Student: How does a small helical binder grip a site where aromatic rings lie among polar and charged groups? It has to cover the greasy surfaces without stranding groups that need water or a hydrogen-bond partner. The target here is a DUF596 domain-containing protein from Pasteurellaceae.

Its sequence: MLKLNYEYVISESKFKNINAIYFSLQEELCSNGVSDYDILKSEFIKFIRYIVNSKIAVIEFRTWVDIHEQLDNSDLETQLSYIYKSFPTEYDENVPEKDIDNLWWYTECPVDVGWLKDDGEYWFS

The starting minibinder, 86 residues long: SILEEPTRIAQEAMTNQFRNFYKYDRPKYTDERLRELFERILQKLTNKLVPRFAPELDEEETKELRKRLEEKKKELMEELEELLGQ

Predicted structure:
């Protein structure tokens, strides 16, 4: 069974742009000999579920997503399903919409993560 | 006016993504590549943000919103040049 160090992922990604979560998980998977994109997408969703259920973060849909208000009012599993489906089906660094290592996070990613601060407010990137 | 809130929301989204890309991805690229990528990011965001608000706006308001976001893109690209010219 694949076990990732979530405390490490939190420490490396907290208070950064959402892509830091993805890259930290990628690093953890590589340390376990795993480089599969489908697994990485699944682990990203699992980690988001974990930090939301643990109440250390929230998610908020980007204002350019036309149904963002509906999604923000949906249950977590509906939200996570939408995020999962938004990933490109394959990685392609030459196509901006499929460049999950770079531009995808800034123009295509439908969601932002708000990390709980000590004062009880959330930090969004 | 009916445009003020959409303009504020859209310009803030563009500014936030500009700032985040510069802060987190700047070291990966040459200045020339950064100019290309920033232009592409900001244009793509403009093209997503205008239709997001269009159902709430008439044709003239939609056209004005697009103009404001194109002007914002120009402002942010000028800001990039200042940051790179340091």

Tutor: We can compare each variant with the current lead, the best design so far. All structures and outcomes here are computed predictions, not measurements.

Student: Should I expect the swap N16K to leave binding intact, or change it?

Tutor: Expect a change for the better, making this the current lead. Asn16, on the binder's first helix, has no steady partner. Lysine is longer and positively charged, and its salt bridge to the target's Asp112 probably explains the gain, even though the binder's Gln17 loses its hydrogen bonds.

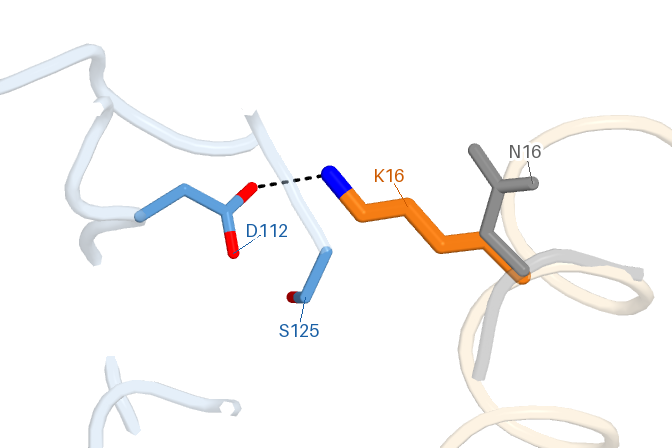
N16K beside target Asp112 and Ser125, with the old side chain gray, the new one orange and target residues blue. These views use one predicted model apiece and draw its polar contacts as dashes; some don't hold up in repeat predictions, and the text doesn't count them.

Student: Is N20Q+D25E+K44I bad news for binding?

Tutor: No, the prediction is neutral, so the current lead stays. On the binder's first helix, Gln20 keeps target Ser125 and also bonds to its backbone, while Glu25 adds a hydrogen bond to target Asn19. On the second, Ile44 trades salt bridges with target Glu97 and Glu108 for contact with Pro96. Gains and losses may cancel.

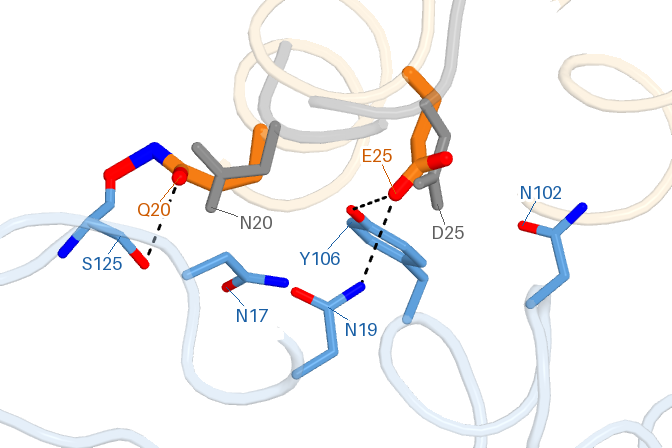
N20Q and D25E near target Asn19, Tyr106 and Ser125.

Student: True or false: K16I and the current lead bind about equally?

Tutor: False; the variant is predicted to bind worse. Isoleucine only grazes the target's Ser125 and cannot form the salt bridge with Asp112. That suggests lysine's charge and reach are what help here.

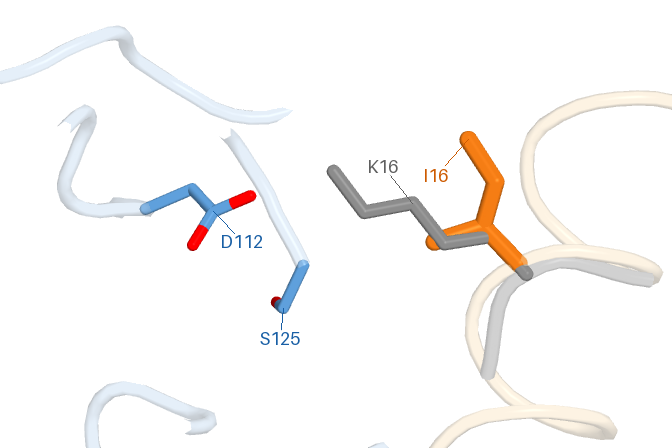
K16I with target Asp112 and Ser125.

Student: Were the binder to carry Q17M, how would it fare?

Tutor: Likely far worse than the current lead. Gln17, on the first helix, rests against the target's Trp64 and Tyr106. Methionine keeps those contacts and adds Arg62, so the contacts don't explain the drop. Perhaps this spot needs a polar amide.

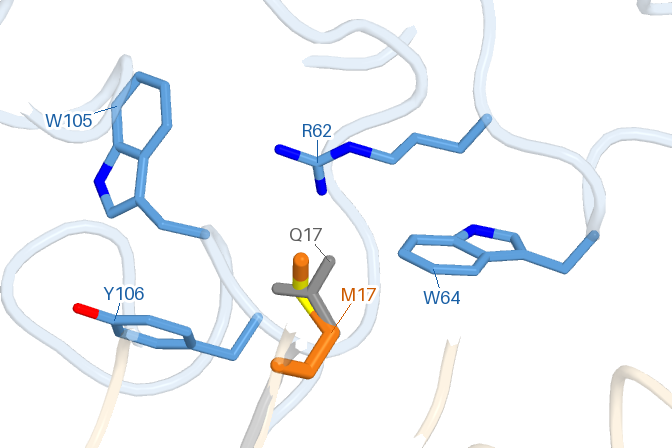
Q17M among target Arg62, Trp64, Trp105 and Tyr106.

Student: Is the Y29S variant a stronger binder?

Tutor: No, it is predicted to bind about as well, and isn't kept. Tyr29, in a binder loop, hydrogen-bonds to the target's Asn102, whereas the shorter serine finds no lasting partner. That bond may be worth little, or be offset by a new one from binder Gln17 to the backbone of target Tyr106.

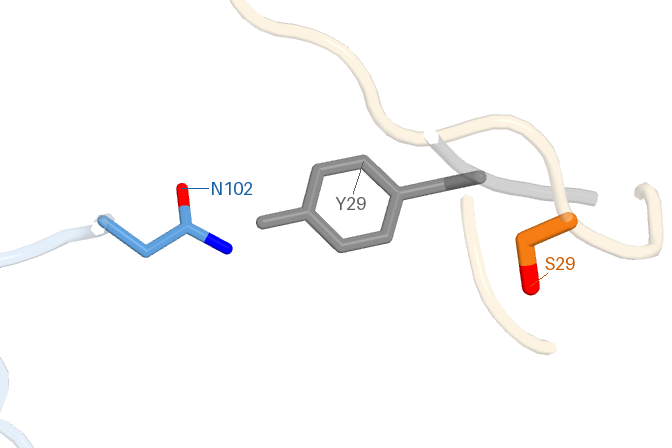
Y29S beside target Asn102.

Student: Would I41Y leave binding intact, or change it?

Tutor: The prediction changes greatly, for the worse. Ile41, on the second helix, nestles against the target's Leu103 and Thr107. With tyrosine there is no reliable bound arrangement to inspect, but a long ring with a polar tip plausibly doesn't fit there.

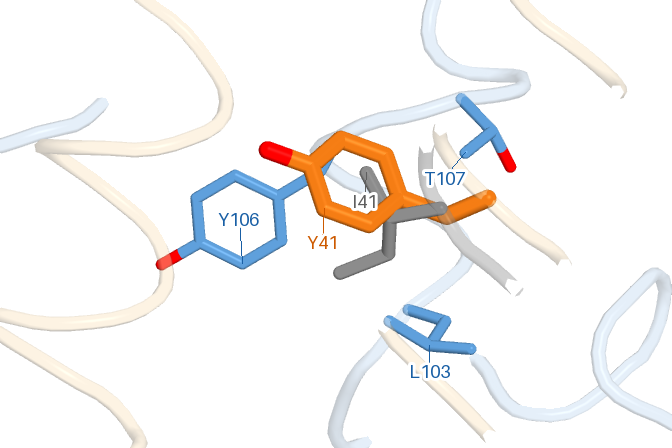
I41Y with target Leu103, Tyr106 and Thr107.

Student: Frankly, is Q17Y bad news?

Tutor: Yes, predicted binding suffers badly. Glutamine fits against the target's Trp64 and Tyr106, while the tyrosine variant can't be placed with confidence. Bulk alone seems an incomplete reason, since the slimmer methionine also fares poorly. Both remove the amide.

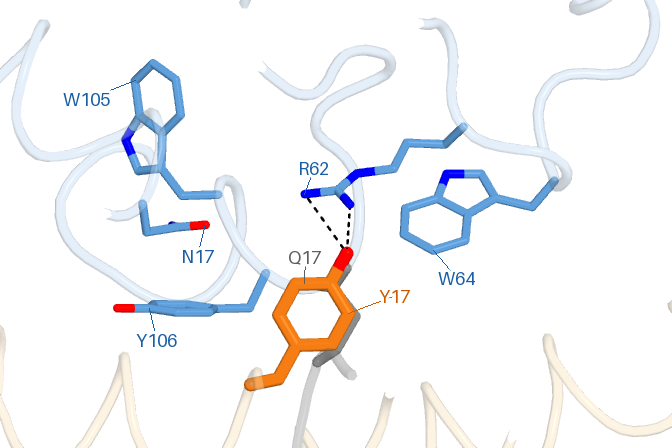
Q17Y near target Arg62, Trp64 and Tyr106.

Student: Suppose I claim that Y24I binds about as well as the current lead. True or false?

Tutor: False; its computed binding is far worse. The binder's Tyr24, on the first helix, lies against the target's Lys16 and Asn17, and isoleucine keeps only Asn17. A broad ring probably covers this target loop in a way that a short, branched side chain cannot.

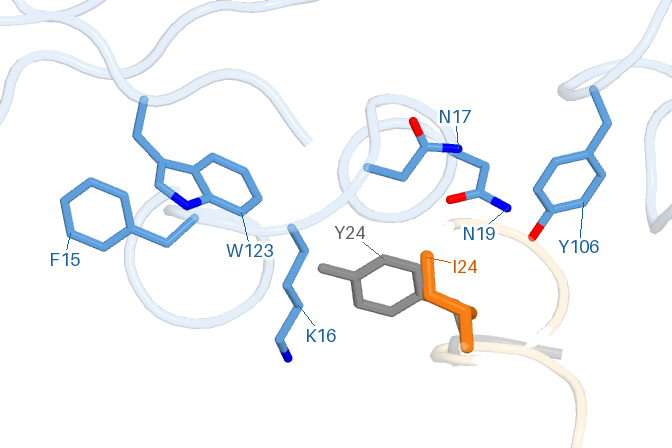
Y24I with target residues including Phe15, Lys16 and Asn17.

Student: How would the binder fare with L49F?

Tutor: Likely better, and this swap joins N16K in the current lead. Leu49, on the second helix, touches the target's Trp64. Phenylalanine keeps that contact and extends to Thr63, so its larger face probably buries more surface. Next door, binder Lys48 gains a hydrogen bond to the backbone of target Thr107.

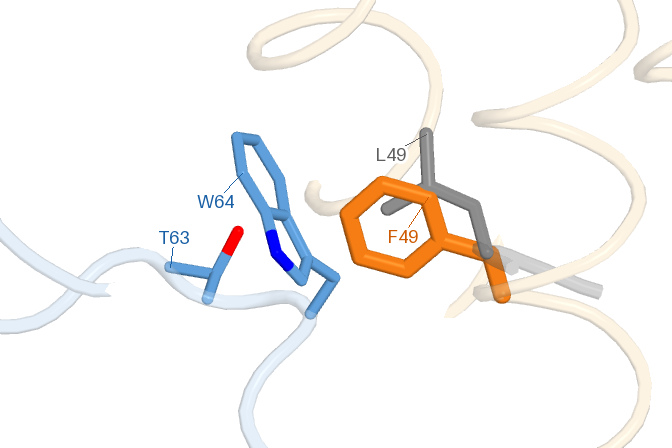
L49F beside target Thr63 and Trp64.

Student: Does R40A make a stronger binder?

Tutor: No, predicted binding is about the same, and arginine stays. Arg40, on the second helix, leans on the target's Leu103, and alanine gives that up. The contact seems dispensable, perhaps because the binder's Leu37 and Ile41 also cover that leucine.

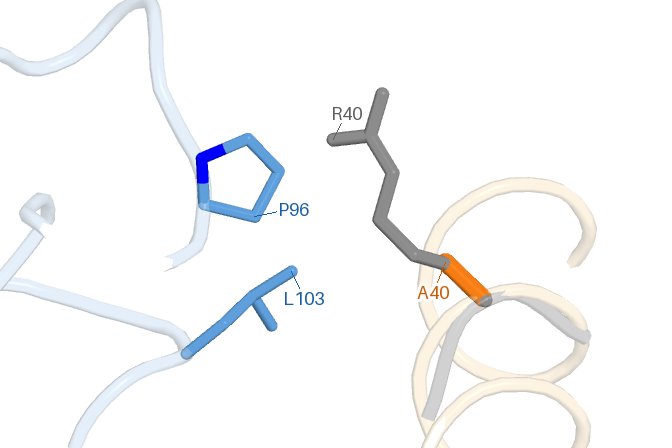
R40A with target Pro96 and Leu103.

Student: Should I expect A13Q to change binding, or leave it intact?

Tutor: Expect it intact, with no change of lead. Ala13, on the first helix, just brushes the target's Thr63. Glutamine hydrogen-bonds to it and meets Trp64, but binder Arg52 loses its bond to target His68. That loss, or the cost of ordering a flexible side chain, may absorb the gain.

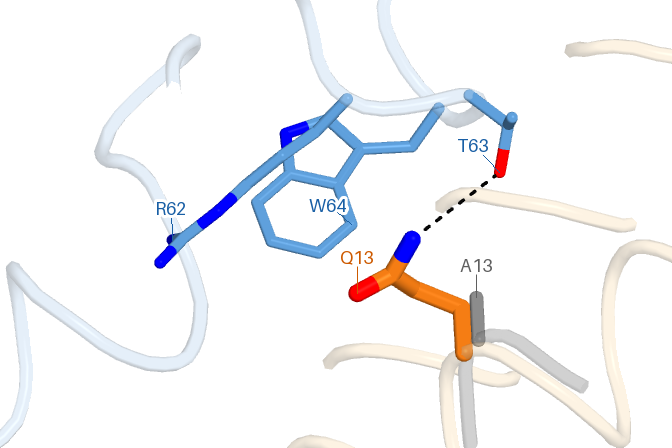
A13Q near target Arg62, Thr63 and Trp64.

Student: Is R26G+F38I+K44I bad news for binding?

Tutor: No, good news: predicted binding rises, and all three swaps enter the current lead. Binder positions 26 and 38, on the first and second helices, have no steady target contact before or after. Ile44 again gives up the salt bridges, keeps target Thr107 and meets Pro96, whose nonpolar ring suits it. Elsewhere, binder Asp25 gains a hydrogen bond to target Asn19, and binder Lys48 loses its bond to Thr107's backbone. No single swap can take the credit, especially as K44I also appears in a neutral round.

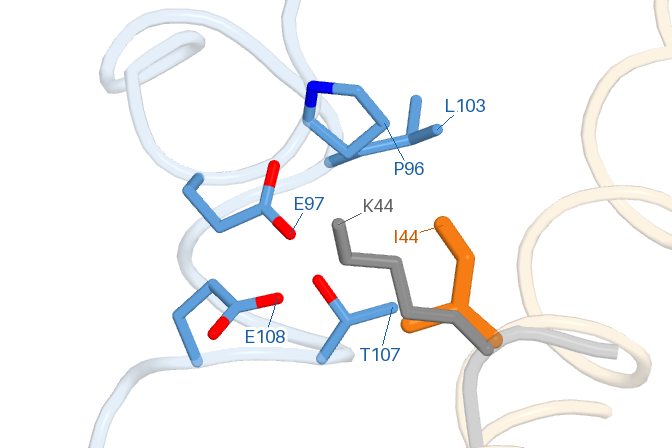
K44I among target Pro96, Glu97, Thr107 and Glu108.

Student: True or false: F49D and the current lead bind about equally?

Tutor: False; the variant is modelled as far weaker. Phenylalanine covers the target's Thr63 and Trp64, while aspartate scarcely reaches Trp64, and binder Arg52 loses its bond to target His68. A small charged group that prefers water is presumably a poor partner for a tryptophan ring.

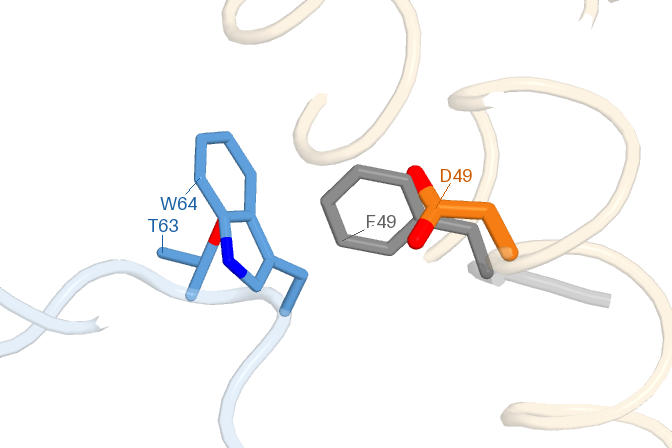
F49D with target Thr63 and Trp64.

Student: Were the binder to carry A10S+N20D+R68E, how would it fare?

Tutor: Likely on par with the current lead, which stays. Binder positions 10 and 68, on the first and third helices, have no steady target partner in either form. Asp20 touches and hydrogen-bonds to the target's Ser125, as asparagine does. Binder Lys16 also gains a bond to that serine, without evident benefit.

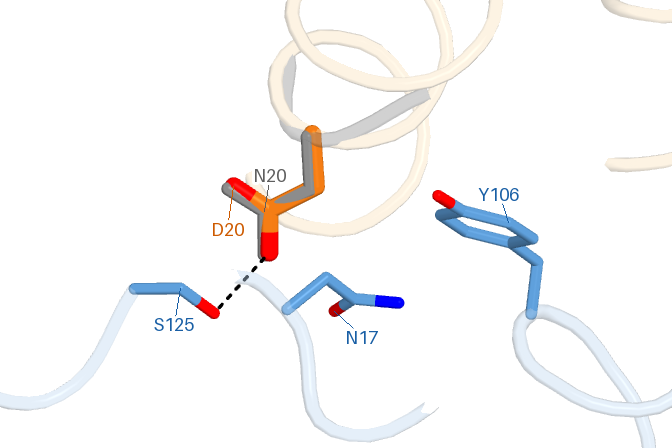
N20D, from the combined swap, near target Asn17, Tyr106 and Ser125.

Student: Does N20D alone give a stronger binder?

Tutor: No, it is expected to bind about as well, and isn't adopted. Aspartate has nearly asparagine's shape and preserves its contacts with target Ser125, while binder Lys16 adds hydrogen bonding there. Reaching that serine seems to work with or without a charge at position 20.

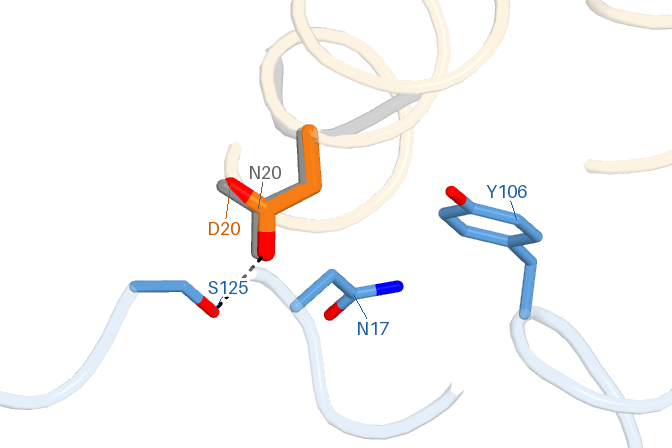
N20D alone, with target Asn17, Tyr106 and Ser125.

Student: Will F21W leave binding intact, or change it?

Tutor: Change it for the worse, by the prediction. Phe21, on the first helix, sits against the target's Tyr106, and so does tryptophan. Binder Gln17 even gains a bond to that tyrosine's backbone. The contacts leave the loss unexplained, though the larger ring may fit less comfortably.

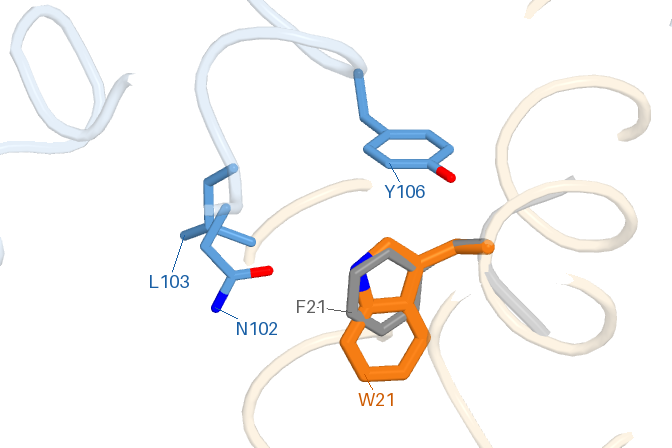
F21W beside target Asn102, Leu103 and Tyr106.

Student: Is D25E bad news for binding?

Tutor: No, the computed result is neutral, so Asp25 stays on the first helix. Either acid hydrogen-bonds to the target's Asn19 and Tyr106 and rests against that tyrosine. The site apparently tolerates the extra methylene.

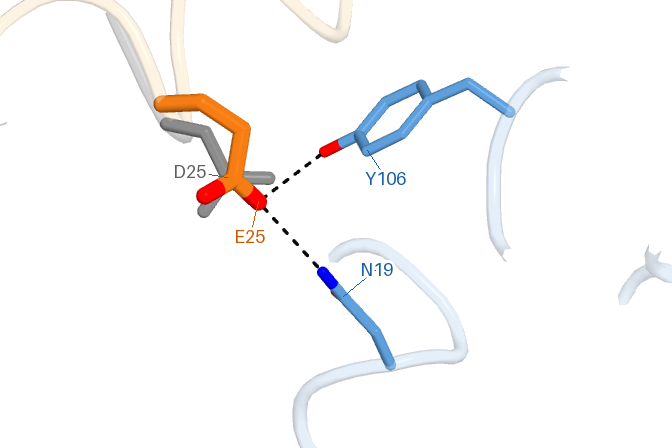
D25E with target Asn19 and Tyr106.

Student: Which design ranks highest overall?

Tutor: The one carrying N16K+R26G+F38I+K44I+L49F. It is predicted to bind far better than the start, with a confidently modelled interface.

Its sequence: SILEEPTRIAQEAMTKQFRNFYKYDGPKYTDERLRELIERILQILTNKFVPRFAPELDEEETKELRKRLEEKKKELMEELEELLGQ

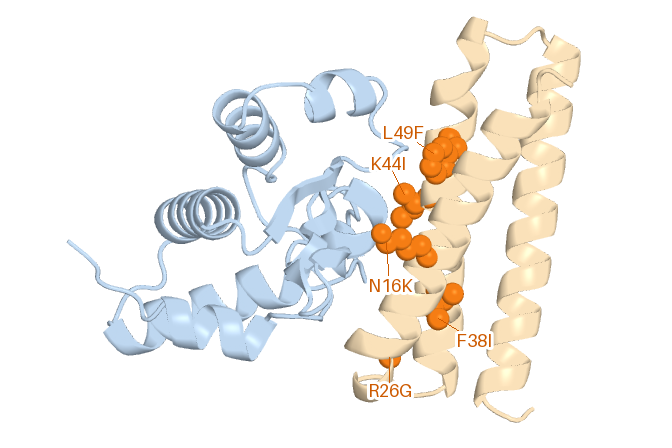
The final complex, with the target pale blue, the binder pale orange and side chains that differ from the start as orange spheres.

Student: So what does this target want from a binder?

Tutor: The predictions favor closely fitted nonpolar side chains. At binder position 49, facing target Thr63 and Trp64, phenylalanine beats leucine, and aspartate is far worse. Binder Ile41 suits target Leu103 and Thr107, and binder Phe21 suits target Tyr106. Enlarging them to tyrosine and tryptophan, respectively, is disfavored.

They also favor particular polar residues on the binder: Gln17 against target Trp64 and Tyr106, Tyr24 across the target's Lys16 and Asn17, and a lysine at position 16 to pair with target Asp112. There is more freedom at binder positions 13, 29 and 40, and for conservative swaps at 20 and 25.

By these predictions, avoid removing the amide at 17, the ring at 24 or the positive charge at 16, and don't assume that an added hydrogen bond or a bigger side chain will help.